Target, a RelE/ParE family toxin of a type II toxin-antitoxin system from Bacteroidota: MHFKIKISSKAIEDIQLASRWYNQQKNELGNHFKISIKNQIEFLSKSPNAFSIKYKNIRCSPVSGFPFLIHYKLIKNKATIQILAIFHTSRNPSIWKKRSESK

Starting nanobody, numbered sequentially along the chain: EVQLVESGGGLVQAGDSLRLSCTASGRTSGIYNMAWFRQAPGKEREFVSVILRILGITDYADSVRGRFSISADSAKNTVYLQMNSLKPEDTAVYYCAVPGDTDDPFPRDPSEYEHWGQGTQVTVSS

Computed backbone of the complex, before any changes:
Amino acid sequence: MHFKIKISSKAIEDIQLASRWYNQQKNELGNHFKISIKNQIEFLSKSPNAFSIKYKNIRCSPVSGFPFLIHYKLIKNKATIQILAIFHTSRNPSIWKKRSESK
Amino acid sequence: EVQLVESGGGLVQAGDSLRLSCTASGRTSGIYNMAWFRQAPGKEREFVSVILRILGITDYADSVRGRFSISADSAKNTVYLQMNSLKPEDTAVYYCAVPGDTDDPFPRDPSEYEHWGQGTQVTVSS
């Protein structure tokens, strides 16, 4: 319960799009997705070092029960985790890199 | 163009509970966060609680943590503040608010908030 959470607007849009898609596949599945995201973000706020750096100081955390990764930075001197993206595991790494270069 | 309407305030005794509601209407797309602030007579507005609606992740001022609970009903564009174990120190006008553009899902400073409701009075007698 120590690290503050910042979530970019693009990451929020990622969650909305994926949640909407899952609801189209099965009723309530988008809600289960959002719960899994919430639980994992809360875990990261307590254990921000749990996952190693993958690229450009960005770490990737799996989402339990769903083929998605939470892309985040750890800002130690501000006790903050910054959630940058929630991408499907099949996404090309070049797309990850391009998102990380945006404001 | 965004309208925020609070309700549920009233006069209660110490130890009682109240539930406040805030409903957003108008141009509500892109409203990800909603917050409660309060202002006692002669004091500045102070942060009470905020929720990131899509995930239901919350933050609280230390003075209310454990007693107050914020929640959201996304189907109705409504947030609630459940206030338990009320104290005379909780007496204030309670305001619902929506932040402007920010990367911080939990802004605590009133200057970060762009839209405000009219407020609802909560009075807690001893």

All structures and outcomes here are computational predictions, not laboratory measurements.

## Trial 1: P105M

Binder Pro105, in CDR3, rests against target strand residues Ile5, Lys6 and Ile7. The predicted direction of binding with P105M is upward, making this design the parent, the running best. Met105 packs only on target Ile7, while binder Asp103 gains target Ser8. The flexible methionine may let the loop settle differently.

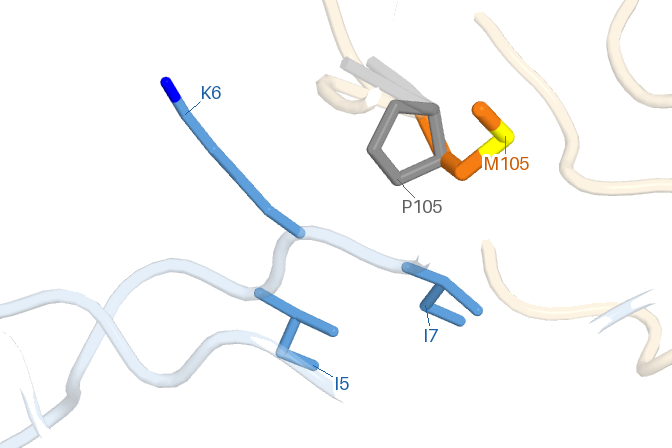
P105M beside target Ile5, Lys6 and Ile7, with the old side chain gray, the new one orange and target residues blue. The close-ups each come from a single predicted structure, whose polar contacts are dashed; the description keeps to bonds found in a majority of the models.

## Trial 2: I57M+T102V+D103E+D104L

Binder Ile57 (CDR2) touches target Lys38. In CDR3, Thr102 has no steady partner, Asp103 contacts target Ile7, Ser8 and Gln82, and Asp104 touches target Lys6. Incorporating these replacements is predicted to boost affinity, and all are carried forward.

In a shifted pose, Met57 meets target Lys34 and Ile37, Leu104 meets target Lys4, and Val102 remains unpartnered. Glu103 keeps a backbone hydrogen bond to target Ile7 and forms a salt bridge with Lys6. Its longer reach may help, but no replacement is isolated.

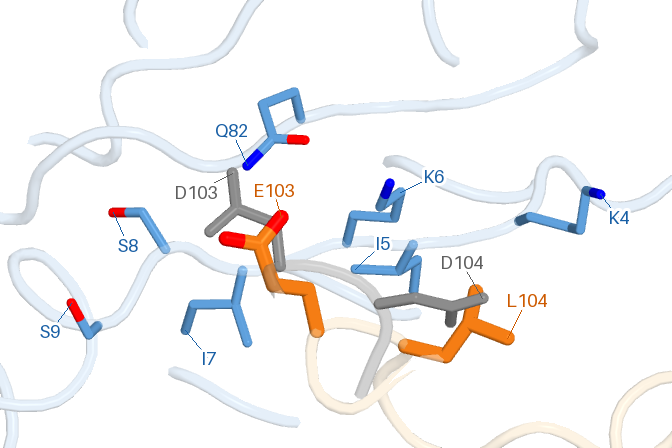
D103E and D104L near target Lys4, Lys6 and Ile7.

## Trial 3: Y32W+L55A+L104E+F106T

Binder Tyr32 (CDR1) touches target Ile12, while Leu55 (CDR2) covers target Ile12, Ile15 and Gln16. Binder Leu104 and Phe106 touch target Lys4 and Lys38, respectively. Predicted binding deteriorates sharply. No reliable pose emerges; lost hydrophobic packing at position 55 is one possible cause.

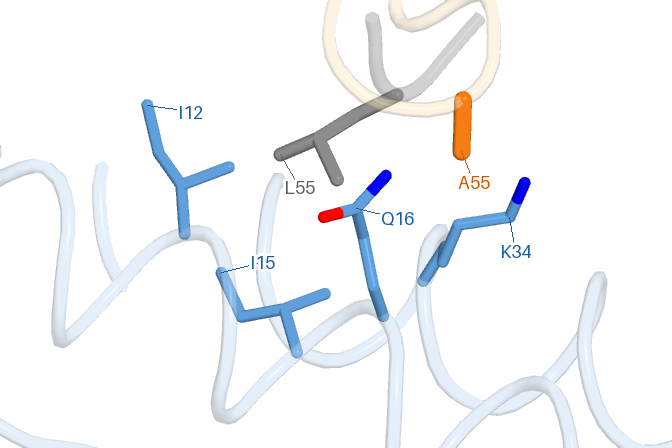
L55A laid onto the parent's pose, near target Ile12, Ile15 and Gln16.

## Trial 4: I54V+E114D

Binder Ile54 (CDR2) packs on target Ile12, and Glu114 (CDR3) has no lasting contact. The variant is predicted to be on par with the parent, which stays. Val54 still reaches target Ile12 and Asp114 remains unengaged, so the lost carbons seem dispensable here.

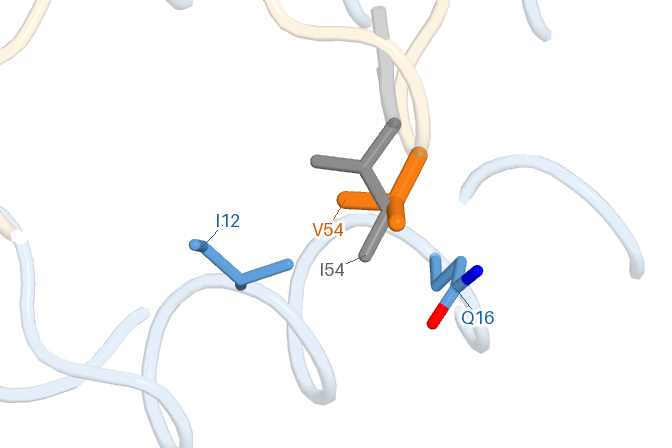
I54V beside target Ile12 and Gln16.

## Trial 5: D101F+L104Y

Binder Asp101 (CDR3) forms a salt bridge with target Lys6, and Leu104 touches target Lys4. After D101F+L104Y, the binder is expected to bind more loosely. Phe101 finds no partner and Tyr104 moves onto target Lys6. The pose shifts, costing binder Leu55 and Met57 their contacts with target Lys34. Two aromatic rings may fit this loop poorly.

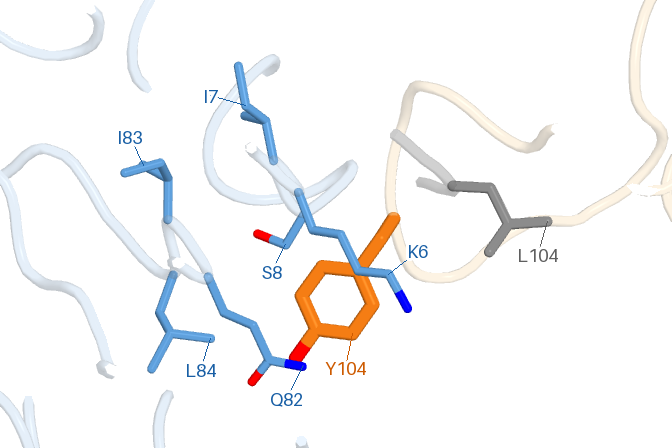
L104Y near target Lys6, Ile7 and Gln82, with the parent laid onto the new pose.

## Trial 6: Y32F+L55G+T58V+D59N

Binder Tyr32 and Leu55 share target Ile12. In CDR2, Thr58 grazes target Lys38 and Asp59 lies near the like-charged target Glu42. With these replacements, the predicted hold on the target loosens greatly, and no pose is dependable. Removing the leucine side chain plausibly outweighs any relief of charge repulsion.

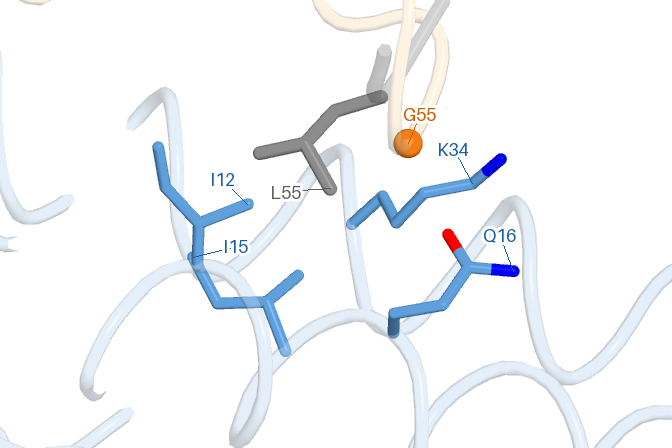
L55G near target Ile12, Ile15, Gln16 and Lys34.

## Trial 7: I54H+L55K

Binder Ile54 and Leu55 both touch target Ile12, with Leu55 also covering Ile15 and Gln16. Predicted binding moves steeply downward. The complex has no convincing pose, probably because polar and charged groups are poorly suited to the isoleucines of this helix.

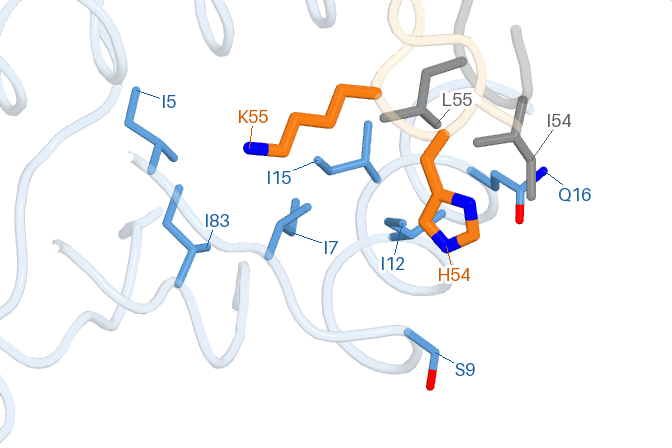
I54H and L55K laid onto the parent's pose, near target Ile12, Ile15 and Gln16.

## Trial 8: Y32I+D101Y+E103Y+M105V

Binder Tyr32 touches target Ile12, Asp101 and Glu103 both pair with target Lys6, and Met105 now packs on target Ile5, Ile7 and Ile41. Incorporating this set is predicted to reduce affinity greatly.

The pose shifts and Ile32 and Tyr101 disengage. Tyr103 touches target Lys6 but loses the backbone bond to Ile7, and Val105 retains only target Ile5. Losing both salt bridges along with this packing may explain the drop.

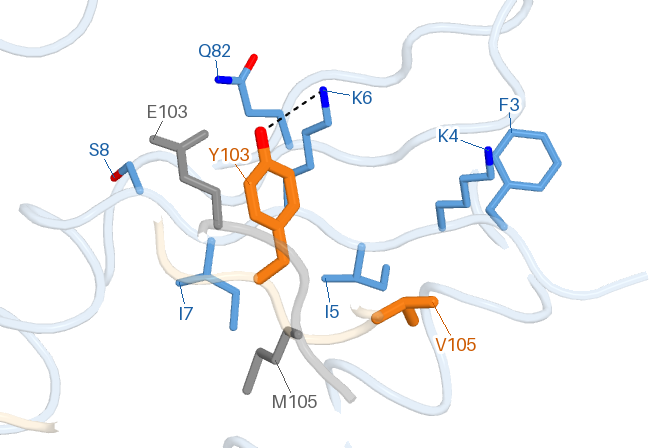
E103Y and M105V beside target Ile5, Lys6 and Ile7.

## Trial 9: D59S+L104I

Binder Asp59 sits near target Glu42, and Leu104 rests on target Lys4. Modelled binding deteriorates. Neither new residue holds a contact, and binder Leu55 and Met57 lose target Lys34. Isoleucine branches closer to the backbone than leucine, which might disturb the loop, though the serine could also contribute.

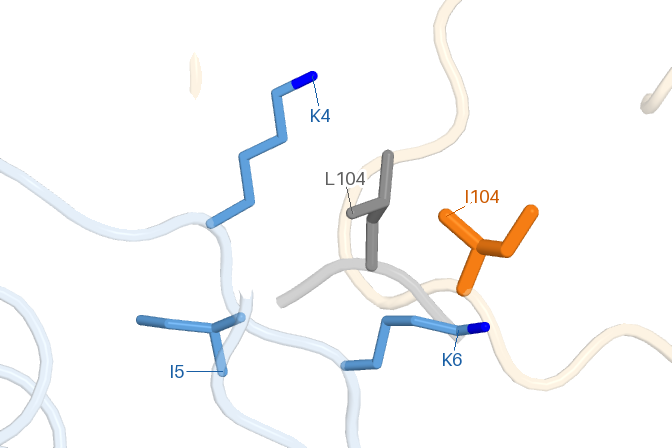
L104I beside target Lys4, Ile5 and Lys6.

## Trial 10: I54V+M105P

Binder Ile54 touches target Ile12. Binder Met105 packs on target Ile5, Ile7 and Ile41 and makes a backbone hydrogen bond to Ile5. The variant is predicted to bind tighter and becomes the parent.

The pose shifts: Val54 spans target Ile12, Ile15 and Gln16, and binder Tyr32 gains target Ser9 and Glu13. Pro105, which cannot donate a backbone hydrogen bond, has no steady contact, and binder Leu104 now bonds to target Ile5. Since I54V+E114D made no difference and trial 1 favored methionine, the value of proline seems to depend on its neighbors.

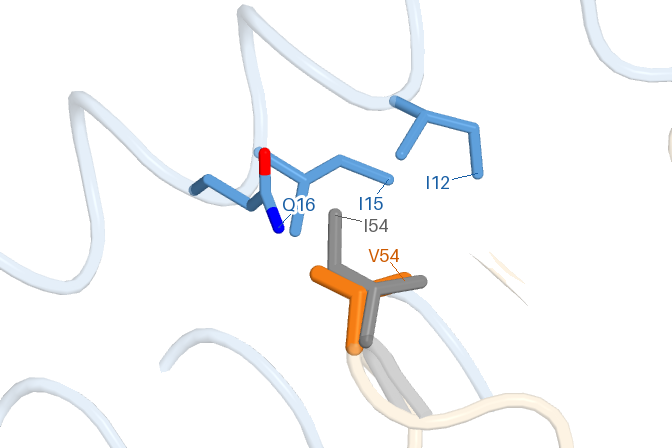
I54V beside target Ile12, Ile15 and Gln16, with the previous parent laid onto the new pose.

## Trial 11: Y32H+L52T+L55W+L104N

Binder Tyr32 contacts target Ser9, Ile12 and Glu13, and Leu52 (CDR2) brushes target Ile12. Binder Leu55 packs on target Ile15, Lys34 and Ile37, while Leu104 bonds to the target Ile5 backbone. After these replacements, the binder is expected to bind far more loosely. No trustworthy pose remains. Tryptophan may be too bulky between the helices, but blame cannot be assigned.

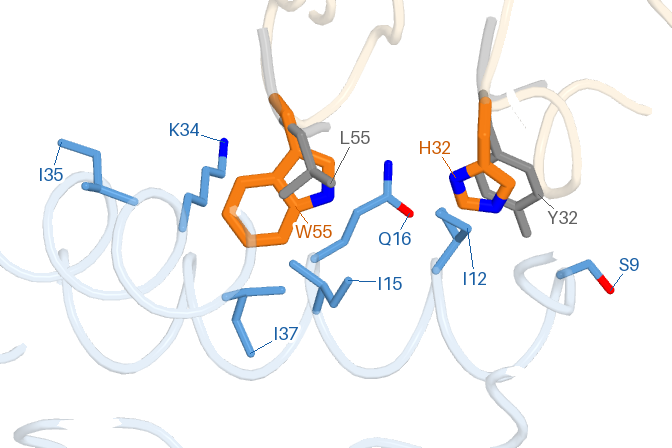
L55W and Y32H laid onto the parent's pose, near target Ile12, Ile15, Lys34 and Ile37.

## Trial 12: M57A+L104M

Binder Met57 lies against target Lys38, and Leu104 bonds to the target Ile5 backbone. With M57A+L104M, the modelled hold loosens markedly. Met104 keeps the bond in a shifted pose, but Ala57 only skims target Lys38. A long side chain at 57 probably helps by covering the lysine's hydrocarbon stem.

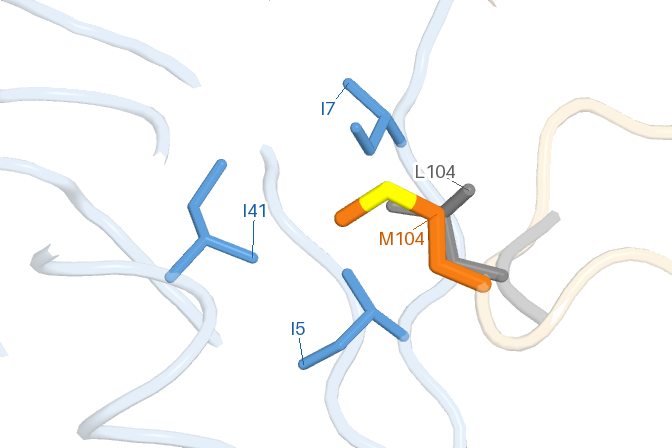
L104M near target Ile5, Ile7 and Ile41.

## Trial 13: Y32L+D101H

Binder Tyr32 packs on target Ser9 and Ile12 and hydrogen-bonds to Glu13, while Asp101 now only grazes target Lys6. The predicted direction of binding is upward, and both replacements are kept.

His101 packs on target Lys6, Leu32 has no steady contact, and binder Arg53 comes near the like-charged target Lys34. The histidine ring may cover the lysine better, but the contacts do not fully explain the gain.

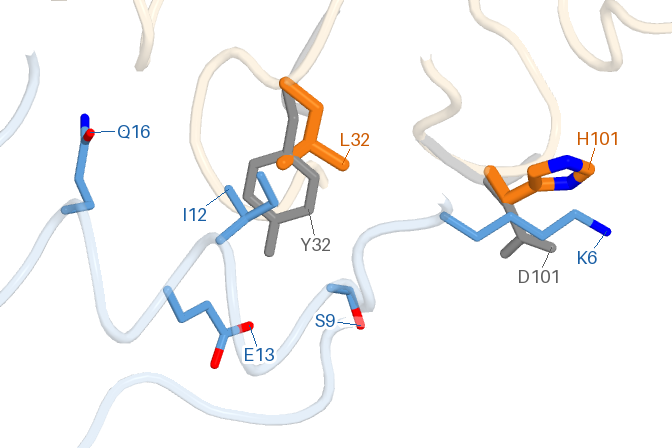
Y32L and D101H near target Lys6, Ser9, Ile12 and Glu13.

## Trial 14: L55M

Binder Leu55 packs on target Ile15 and Ile37. Incorporating L55M is predicted to reduce affinity. Met55 keeps both contacts and adds target Lys38, so wider reach is not enough. Leucine's compact, branched shape probably fits between the helices better.

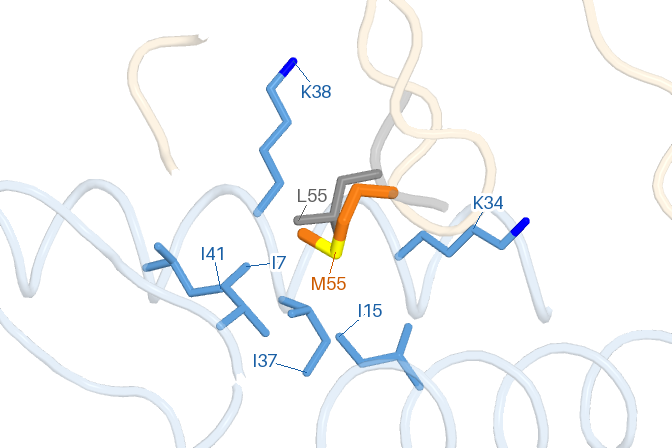
L55M among target Ile15, Ile37 and Lys38.

## Trial 15: R53Q+V102T

Binder Arg53 (CDR2) is near target Lys34. Binder Val102 now packs on target Ile7 and Ile12 and bonds to the Ile7 backbone. Predicted binding deteriorates severely, leaving no credible pose. Threonine, tolerated in the starting design, may now put a hydroxyl in a hydrophobic spot; the arginine could also matter.

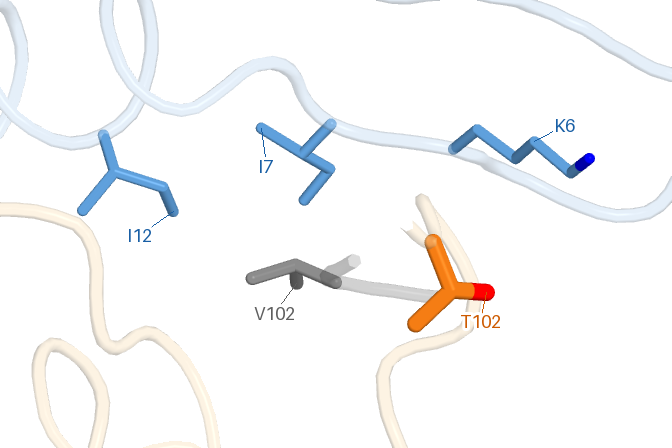
V102T laid onto the parent's pose, near target Lys6, Ile7 and Ile12.

## Trial 16: V54S+L104W

Binder Val54 covers target Ile12, Ile15 and Gln16, and Leu104 bonds to the target Ile5 backbone. The variant is predicted to be much looser than the parent, and its pose is uncertain. Serine gives up hydrophobic surface, and tryptophan may crowd the strand.

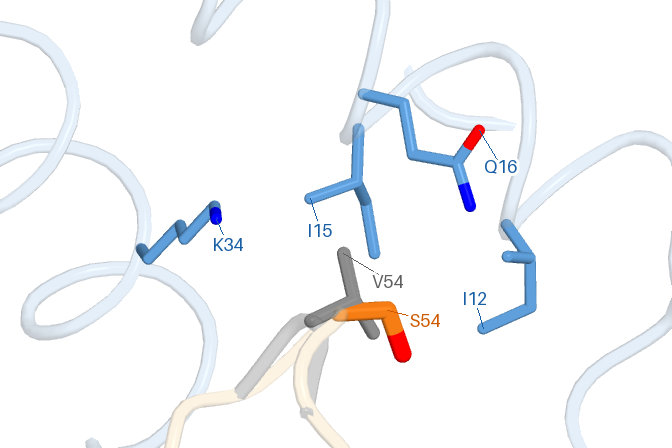
V54S near target Ile12, Ile15 and Gln16.

## Trial 17: L32N

Binder Leu32 has no lasting target contact. After L32N, the binder is expected to bind more loosely. Yet Asn32 gains target Ile12, binder Leu55 gains target Lys34, and binder Arg53 no longer sits close to that lysine. These contacts do not explain the loss; leucine may support the binder's own loops.

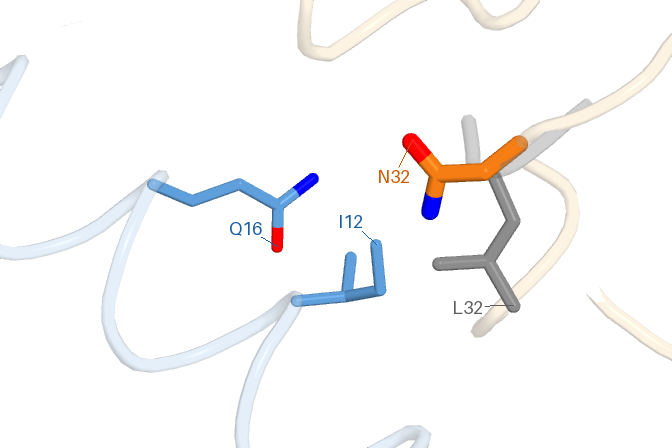
L32N beside target Ile12 and Gln16.

## Trial 18: L32E+V54L+V102T+E103D

Binder Leu32 is unengaged, Val54 and Val102 share target Ile12, and Glu103 now forms a salt bridge with target Lys4. With these replacements, the predicted hold loosens drastically, with no reliable pose. V102T again accompanies a large loss, but the added charge at 32, larger residue at 54 or shorter acid at 103 could contribute.

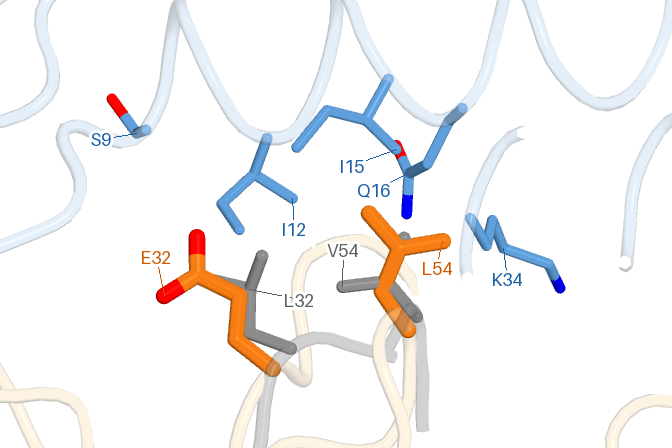
V54L and L32E near target Ile12, Ile15 and Gln16.

## Final design

The best design comes from trial 13 and carries Y32L+I54V+I57M+D101H+T102V+D103E+D104L, with Pro105 restored. It has a confidently modelled interface and is predicted to bind far better than the start.

Final sequence: EVQLVESGGGLVQAGDSLRLSCTASGRTSGILNMAWFRQAPGKEREFVSVILRVLGMTDYADSVRGRFSISADSAKNTVYLQMNSLKPEDTAVYYCAVPGHVELPFPRDPSEYEHWGQGTQVTVSS

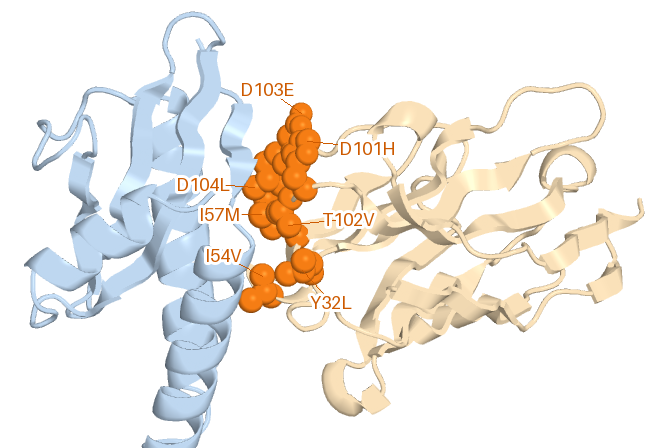
The final complex, with the target pale blue, the binder pale orange and side chains that differ from the start as orange spheres.

## What the predictions favor

On the target helices, the predictions favor hydrophobic CDR2 side chains: compact Val54 on target Ile12, Ile15 and Gln16, Leu55 on target Ile15 and Ile37, and long Met57 along target Lys38.

On the target strand, they favor a CDR3 that pairs backbone to backbone, binder Val102 with target Ile7 and binder Leu104 with target Ile5. Val102 also supplies nonpolar packing on target Ile7 and Ile12, His101 lies against target Lys6, and Glu103 offers a long acidic side chain to target Lys4.

Single replacements argue against methionine at binder position 55 and asparagine at 32, although both add contacts. Combined replacements caution, less conclusively, against polar residues at 54 and 102, tiny, charged or bulky ones at 55, shortening 57, changing Glu103 and replacing Leu104.